# Fitting a nanobody to an NTF2 family protein

The surface covered by this nanobody ran from a pocket lined by helices and strands, along an exposed strand edge, to a tyrosine on the rim. It belonged to a nuclear transport factor 2 (NTF2) family protein from Lentzea. Of the nanobody's binding loops, CDR3 reached into the pocket, while CDR1 and CDR2 rested on the rim.

Target sequence: MYGMSYDEVMQWFAKWDELAVKGEVEQMADMALFPINTVTDGSATSWDRERFLKEMGAQLGGGGEVKMESVRTPHFINDNLVFVITDGTINGYTVRYGDLLVKVGDEWKFQTMVQGGWA

Starting nanobody: EVQLLESGGGEVQPGGSLRLSCAASGFTFGPSLMSWYRQAPGKQREWVSVINDGGDPKYAESVKGRFTISRDNAKNTLYLQMSSLRAEDTAVYYCAKIVFLNFGSSTVARYYWGQGTLVTVKP

Predicted complex (target, then binder):
Amino acid sequence: MYGMSYDEVMQWFAKWDELAVKGEVEQMADMALFPINTVTDGSATSWDRERFLKEMGAQLGGGGEVKMESVRTPHFINDNLVFVITDGTINGYTVRYGDLLVKVGDEWKFQTMVQGGWA
Amino acid sequence: EVQLLESGGGEVQPGGSLRLSCAASGFTFGPSLMSWYRQAPGKQREWVSVINDGGDPKYAESVKGRFTISRDNAKNTLYLQMSSLRAEDTAVYYCAKIVFLNFGSSTVARYYWGQGTLVTVKP
């Protein structure tokens, strides 16, 4: 049961990353529960779907990509709530993301995104 | 619109020095993660150095001790001081701004590139 949920969460992020590479913002929005919370250094806000599409669309245009080395570690609060820590590195710098996923029906949805600055 | 314009390239003898500059506009320079890359003929673009908003640098092993990255936030300018140059340093050098997706929670970063400046170290 929890082993399947772990695999589901990992597959969820694999799909999320693939859609981000392809710029499929509408499909990414379908993976979120709105309003989605966005938290960063000294700031927090919530976005509806329309704002998510605008902000993600603006960020996913242009440039080449570099995939950083990363490890994702799920921390289940219960069967329907998981907080996922992503530890990434690029060029000797590290980043840590914190993400809350909620289960709606049989699907995991992105509800809170936490990203900070570089260390 | 992000704009990066490199300058300071040229021809130099082995053991010589050059200082590259990158004039930046169209974004807030101070908090940005800034980097130098290079591409030799027939090779893939490779990382050279990176500097964070606090001025803390990192270097590729091949250039440690010979190259120094720095930034002047008042002039919106990134620098690469190159010394003890070798033939293997011959390449087009690119300034880059590195941006991770805000609120994307993805392991994907975006790069914004300048047009490059050529450094040729003569045999």
């Amino acid at each position: 049961m929890y082993g399947m949920s772990y695999d589901e969460v990992m597959q969820w992020f694999a799909k999320w990353d693939e859609l981000a590479v392809k710029g499929e913002v509408e499909q990414m929005a379908d993976m979120a529960l709105f309003p989605i919370n966005t938290v960063t250094d000294g700031s927090a806000t919530s976005w509806d779907r329309e704002r998510f599409l605008k902000e993600m669309g603006a960020q996913l245009g242009g440039g080449g990509e570099v995939k950083m080395e990363s490890v994702r570690t799920p921390h289940f609060i219960n069967d329907n709530l998981v907080f996922v820590i992503t530890d990434g590195t690029i060029n000797g710098y590290t980043v840590r993301y914190g993400d809350l996923l909620v289960k709606v029906g049989d699907e995991w949805k992105f509800q809170t995104m936490v990203q900070g600055g570089w260390a | 619109e992000v704009q990066l314009l490199e300058s300071g390239g040229g021809e130099v003898q082995p053991g010589g020095s050059l200082r590259l500059s990158c004039a930046a506009s169209g974004f807030t320079f101070g908090p940005s993660l800034m980097s130098w890359y290079r591409q030799a003929p027939g090779k893939q673009r490779e990382w050279v150095s990176v500097i964070n908003d606090g001025g803390d640098p990192k270097y590729a092993e091949s250039v440690k001790g010979r190259f120094t990255i720095s930034r002047d936030n008042a002039k919106n300018t990134l620098y690469l001081q190159m010394s003890s140059l070798r033939a293997e340093d011959t390449a087009v050098y690119y300034c880059a701004k590195i941006v991770f997706l805000n609120f994307g929670s993805s392991t994907v970063a975006r790069y914004y590139w300048g047009q490059g400046t050529l450094v040729t170290v003569k045999p």

Every structure here was computed, and each change in binding reflects a prediction model's assessment of the interface rather than a measurement. Each design added substitutions to the baseline, the best sequence up to that point. Residues are numbered sequentially along each chain, without an antibody numbering scheme.

## CDR3 in the pocket

The first design, S106H in CDR3, was predicted to leave binding about the same. The serine had hydrogen-bonded to target D17 and made a backbone hydrogen bond with target Y97. The histidine variant could not be placed reliably, so the fate of those bonds was unclear. The starting sequence remained the baseline.

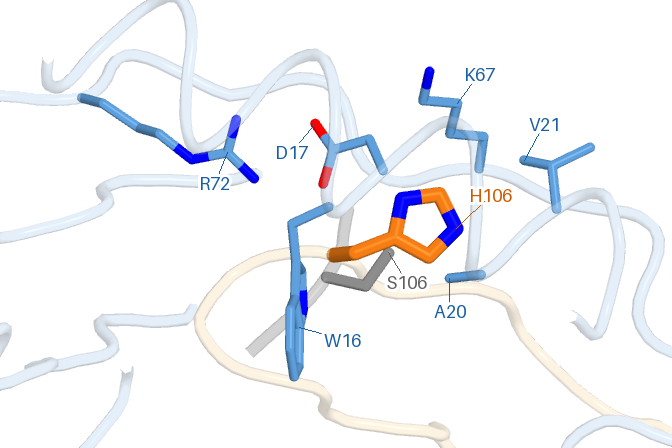
S106H near target W16, D17 and R72, with the old side chain gray, the new one orange and target residues blue. The close-ups each come from a single predicted structure, whose polar contacts are dashed; the discussion ignores those that don't recur across predictions.

Pairing F103G with T107H in CDR3 was predicted to impair binding. Binder F103 had nestled against target T38, W47 and M113, while binder T107 paired its backbone with target M68. Glycine removed an aromatic ring and histidine added bulk, but with no dependable model of the complex, neither could be blamed individually. The pair was set aside.

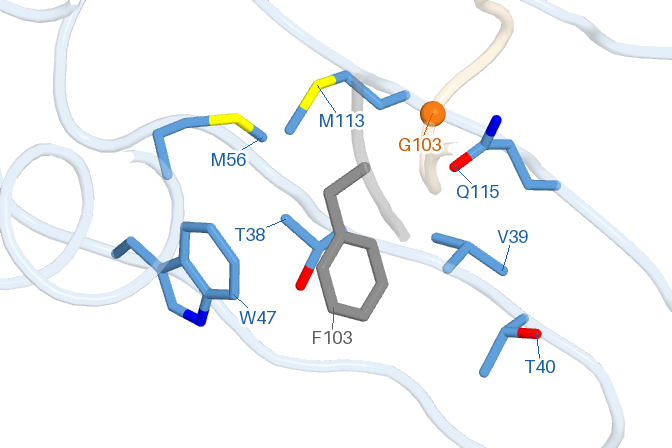
F103G, laid onto the earlier design's pose, near target T38, W47 and M113.

The CDR3 substitutions N102L and Y111E were predicted to boost binding, and both entered the baseline. Asparagine 102 had offered a backbone hydrogen bond with target Q59; leucine instead lay against target W47 and M113, suitable partners for a nonpolar side chain. Tyrosine 111 had only grazed the target, whereas glutamate paired its backbone with target G64 and touched V66. The pose also shifted, so the benefit may have extended beyond either site.

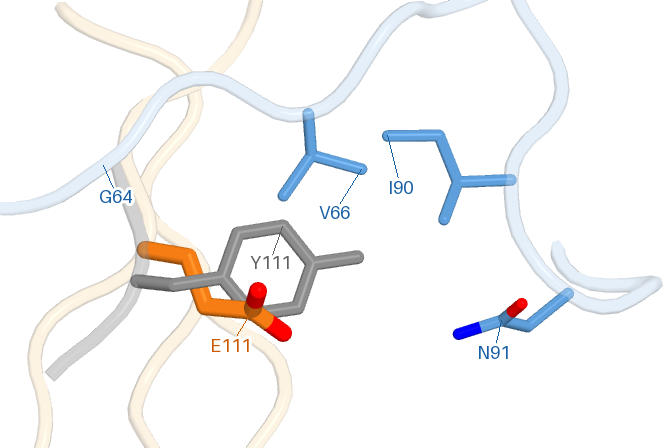
Y111E beside target G64, V66, I90 and N91.

## CDR1 and the flanks of CDR3

With F29S in CDR1, the nanobody was expected to be a stronger binder, and the serine was kept. The phenylalanine had leaned on target W47, E55 and Q59, while serine merely brushed target W118. Elsewhere, binder D56, K58 and F100 gained packing with target Y93, G92 and V95, respectively. Some other contacts disappeared, but removing the ring may have let the loops settle more favorably.

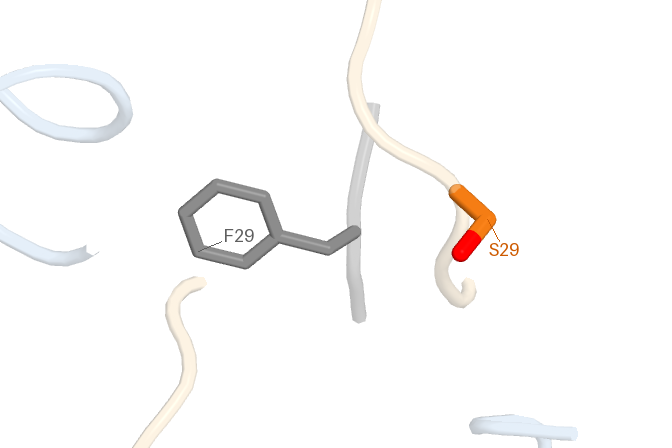
F29S, with the old binder laid onto the new pose and no target residue close enough to draw.

Combining L102K, G104D and Y112D in CDR3 was predicted to destabilize the complex, and none was retained. Lysine 102 still reached target W47 but lost leucine's contacts with target M113 and W118. Aspartate 104 gained a backbone hydrogen bond with target W16, while aspartate 112 gave up tyrosine's hold on target G62 and G63. Bringing charges into a largely nonpolar pocket was a plausible cost, since charged groups resist shedding water.

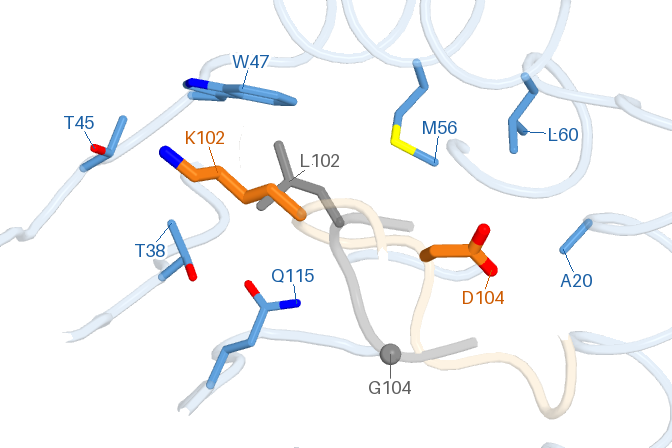
L102K and G104D among target A20, T38, W47, M56 and L60.

## CDR2 and the rim

For K58Y in CDR2, the predicted effect was negative, so lysine stayed. Its long, flexible chain had rested along target G92 and Y93, whereas tyrosine found no consistent partner. Binder V50 also lost its backbone hydrogen bond with target Y93. A rigid ring apparently followed this rim less well than lysine did.

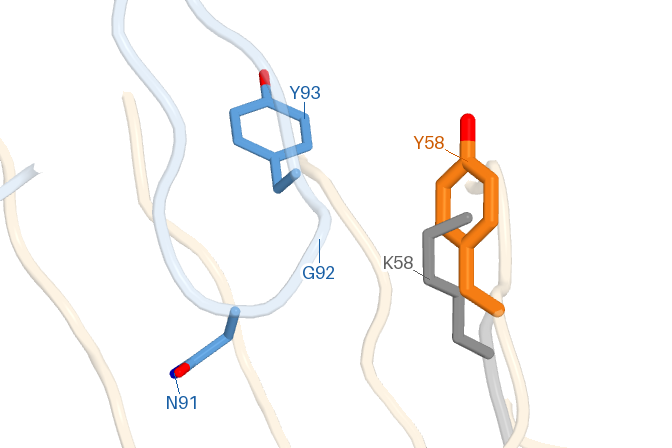
K58Y beside target N91, G92 and Y93.

A design with N52F in CDR2 and L101N in CDR3 was expected to be a weaker binder and was dropped. Phenylalanine 52 touched target Y93, as asparagine already had. At binder position 101, asparagine kept the contact with target Q59 but lost L60. Giving up that leucine pairing may have hurt, as may the rim contacts lost by binder V50, D56 and K58.

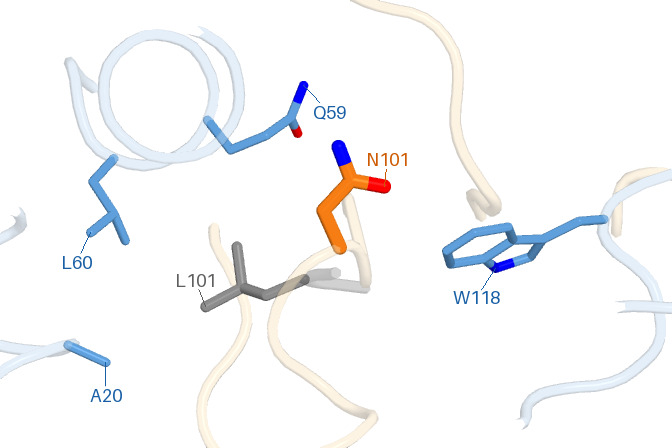
L101N near target Q59 and L60.

Together, P57F in CDR2 and R110N in CDR3 were predicted to diminish binding, leaving the baseline unchanged. Proline 57 had scarcely reached target Y93, and phenylalanine made no lasting contact. Binder position 110 exchanged a hydrogen bond to the backbone of target A20 for one to Q59. Binder V50 and D56 also lost backbone hydrogen bonds with target Y93, perhaps because proline had helped to shape CDR2.

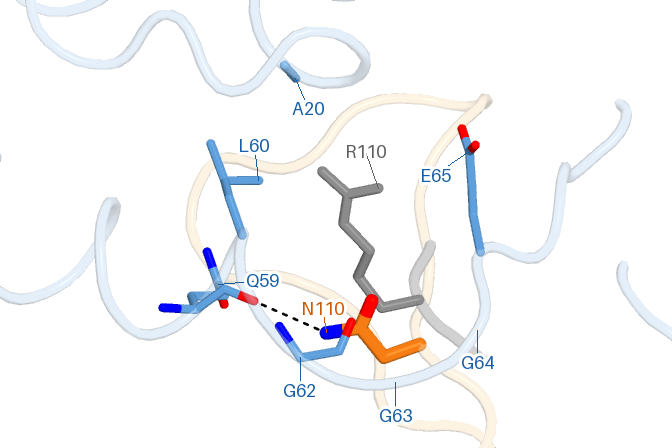
R110N near target A20, Q59 and G62.

## The strand edge and the pocket wall

L33I in CDR1 and A109I in CDR3 were predicted to stabilize the complex, and both were carried forward. Isoleucine 109 preserved alanine's backbone pairing with target V66 and added packing against V66 and I90. Isoleucine 33 stayed on target Y93 but let go of I90 and N91. Better coverage of the nonpolar patch beside the strand edge was a reasonable explanation, although neither substitution was tested alone.

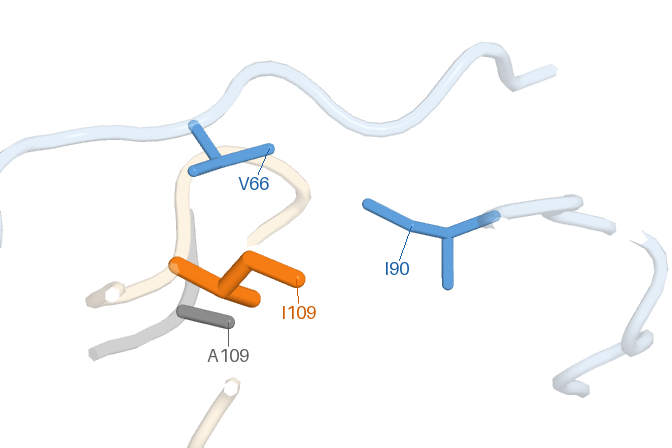
A109I beside target V66 and I90.

On its own, F103W in CDR3 was predicted to impair binding. Tryptophan retained phenylalanine's contacts with target T38, V39, T40, W47 and M113, and added packing with V114 and Q115. The contacts did not explain the result, though the larger ring may have fitted awkwardly. Phenylalanine remained in the baseline.

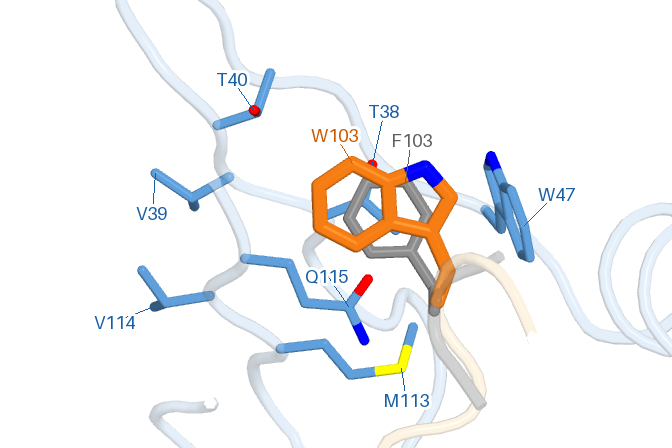
F103W among target T38, W47, M113, V114 and Q115.

The predicted effect of D56G in CDR2 with I109V in CDR3 was negative, and both were discarded. Glycine lost aspartate's packing and backbone hydrogen bond with target Y93, and binder N52 and K58 lost rim contacts too. Valine kept the backbone pairing with target V66, but its packing moved from V66 and I90 to M68. Either a looser CDR2 or the smaller side chain at 109 could have been responsible.

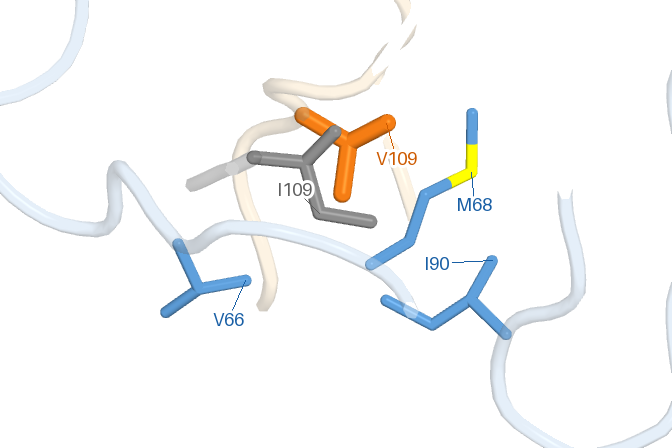
I109V beside target V66, M68 and I90.

## The CDR3 tip and the surrounding loops

D56T in CDR2, with F103L and S105Y in CDR3, was predicted to diminish binding sharply and was not adopted. Threonine 56 kept only the backbone hydrogen bond with target Y93. Leucine 103 left the wall around target W47 for W16. Tyrosine 105 lay against target Y97, replacing serine's hydrogen bonds with target R72 and D99. These changes suggested a rearranged loop tip, possibly short of room for a ring at 105.

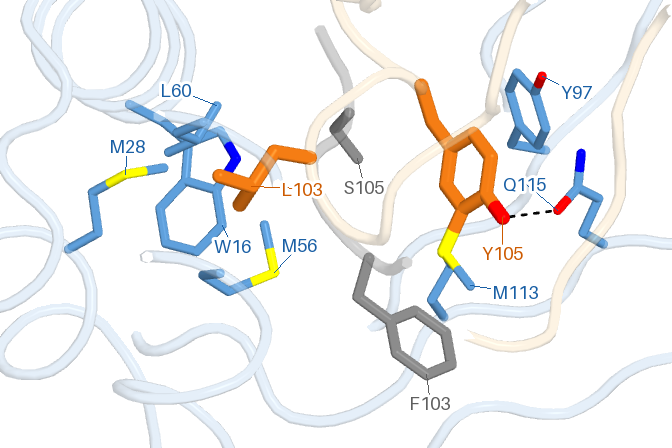
F103L and S105Y near target W16, Y97 and M113, with the old binder laid onto the new pose.

With K58W in CDR2 and S106I in CDR3, the nanobody was expected to be a far weaker binder, so the baseline stood. Lysine 58 had covered target G92 and Y93, and serine 106 had hydrogen-bonded to target D17, which an isoleucine side chain cannot do. No trustworthy pose emerged for the variant, leaving the cause uncertain.

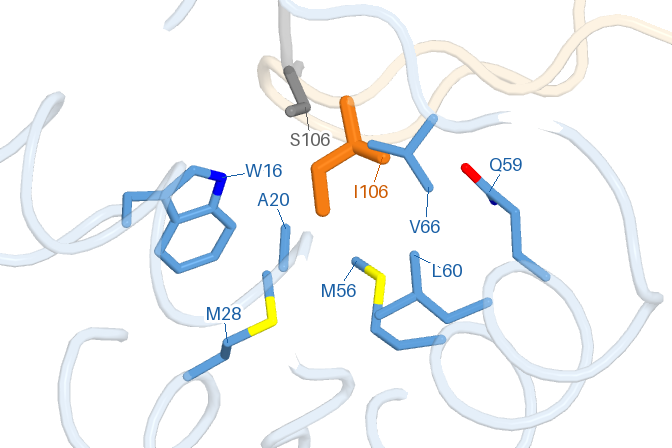
S106I near target W16, A20, M56 and L60.

G104L and R110K, both in CDR3, were predicted to make little difference to binding and were not kept. Leucine traded glycine's backbone hydrogen bond with target W16 for nonpolar contacts with target A20, M28, M56 and L60. Lysine left target A20, bonded to the backbones of G61 and G63, and formed a salt bridge with E65. Losses elsewhere, including the bond between binder S105 and target R72, may have offset these gains.

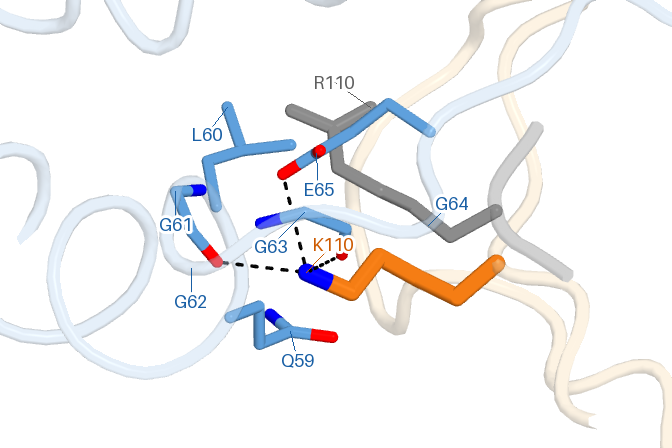
R110K beside target G61, G63 and E65.

For P31R in CDR1 with E111S in CDR3, the predicted effect was roughly neutral, and the baseline held. Arginine kept proline's contact with target W118 and also reached Q115. Serine lost glutamate's packing on target V66 but preserved the backbone pairing with G64 and added a hydrogen bond there. That pairing evidently did not require a negative charge.

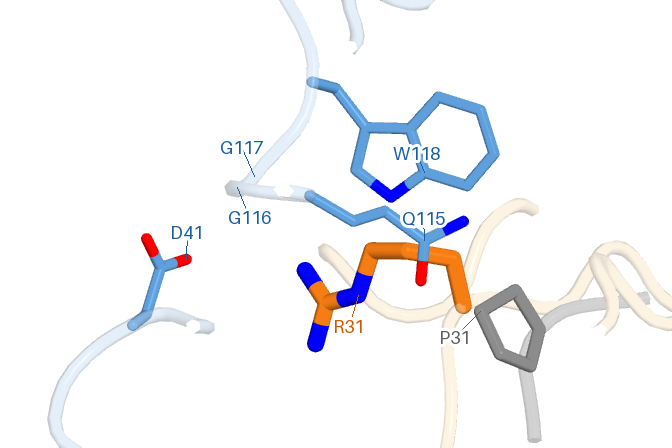
P31R beside target Q115, G117 and W118.

## The pocket wall around target W47

Introducing I33W in CDR1 and F103S in CDR3 was predicted to destabilize the complex, and neither was carried forward. Tryptophan 33 spread beyond target Y93 to I90, V95 and W118. Serine 103 retained the backbone hydrogen bond with target Q115 but none of phenylalanine's packing. A small polar group may have been poorly accommodated there, or the tryptophan may have disturbed the rim, where binder D56 and I98 lost contacts.

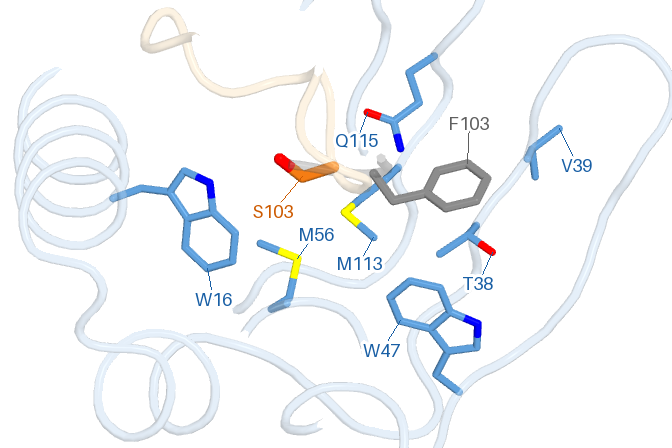
F103S near target T38, W47, M113 and Q115.

F103G with I109L, both in CDR3, was predicted to improve binding and became the baseline. Glycine made only glancing contact with the wall that phenylalanine had covered. Leucine kept the backbone pairing with target V66 but lost isoleucine's packing, while binder Y112 gained a hydrogen bond to the backbone of target G62. These contacts did not readily explain the improvement. F103G had fared differently with another partner on an earlier baseline, so context appeared to matter.

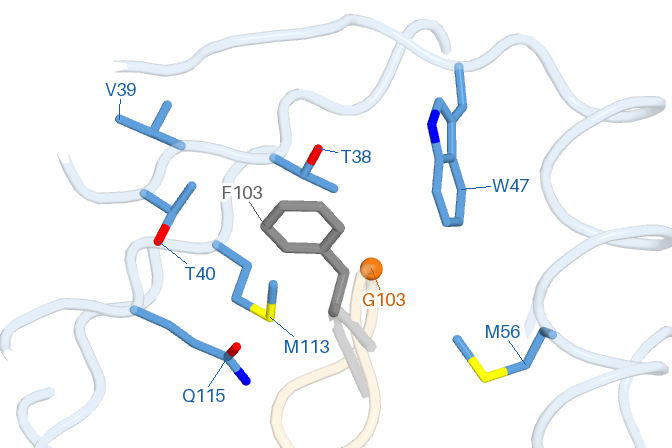
F103G among target T38, V39, T40, W47 and M113.

G54D in CDR2, with G103Y and T107H in CDR3, was predicted to boost binding, and all three were kept. Tyrosine 103 reached far beyond glycine, packing against target I36, N37, T38, W47, F52, F110 and M113. It also hydrogen-bonded to target T38 and the backbone from I36 to T38, chemistry that suits a ring tipped with a hydroxyl.

Histidine 107 rested on target D17 and K67, giving up threonine's hydrogen bonds with D17 and M68. Aspartate 54 had no regular partner, where glycine had skimmed target W118 and A119. The tyrosine offered a plausible explanation, but its contribution was not isolated.

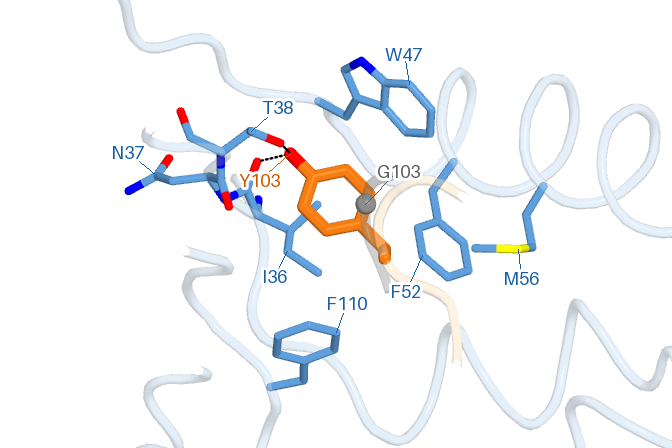
G103Y among target I36, N37, T38, W47, F52 and F110.

## The whole interface

That design was the best overall and was expected to be a far stronger binder than the starting nanobody. It carried F29S, L33I, G54D, N102L, F103Y, T107H, A109L and Y111E.

Final nanobody: EVQLLESGGGEVQPGGSLRLSCAASGFTSGPSIMSWYRQAPGKQREWVSVINDDGDPKYAESVKGRFTISRDNAKNTLYLQMSSLRAEDTAVYYCAKIVFLLYGSSHVLREYWGQGTLVTVKP

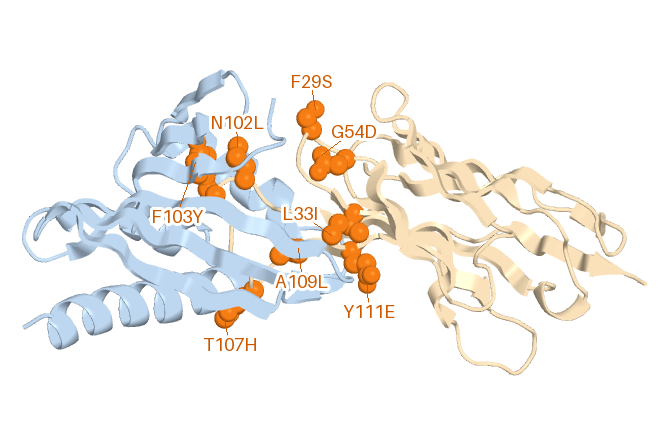
The final complex, with the target pale blue, the binder pale orange and side chains that differ from the start shown as orange spheres.

In the pocket, the predictions favored a CDR3 with leucines at 101 and 102, facing target L60 and the W47 and M113 wall, and a tyrosine at 103 that combined packing with hydrogen bonds. Size alone was a poor guide at 103, since tryptophan was disfavored and glycine was acceptable in one setting. The favored tip stayed small at binder G104, S105 and S106, which hydrogen-bonded to the pocket lining.

Along the strand edge, the predictions favored backbone pairing from binder 109 and 111 to target V66 and G64, with leucine or isoleucine at 109. At the rim, they favored binder I33, V50, N52, D56 and K58 gathered around target Y93, and elsewhere in CDR1, serine over phenylalanine at 29. They argued against an aromatic ring at 58. On the less direct evidence of combined substitutions, they also discouraged charges at 102 and 104, a polar residue at 101, bulky hydrophobic groups at 105 and 106, and replacing D56 or P57.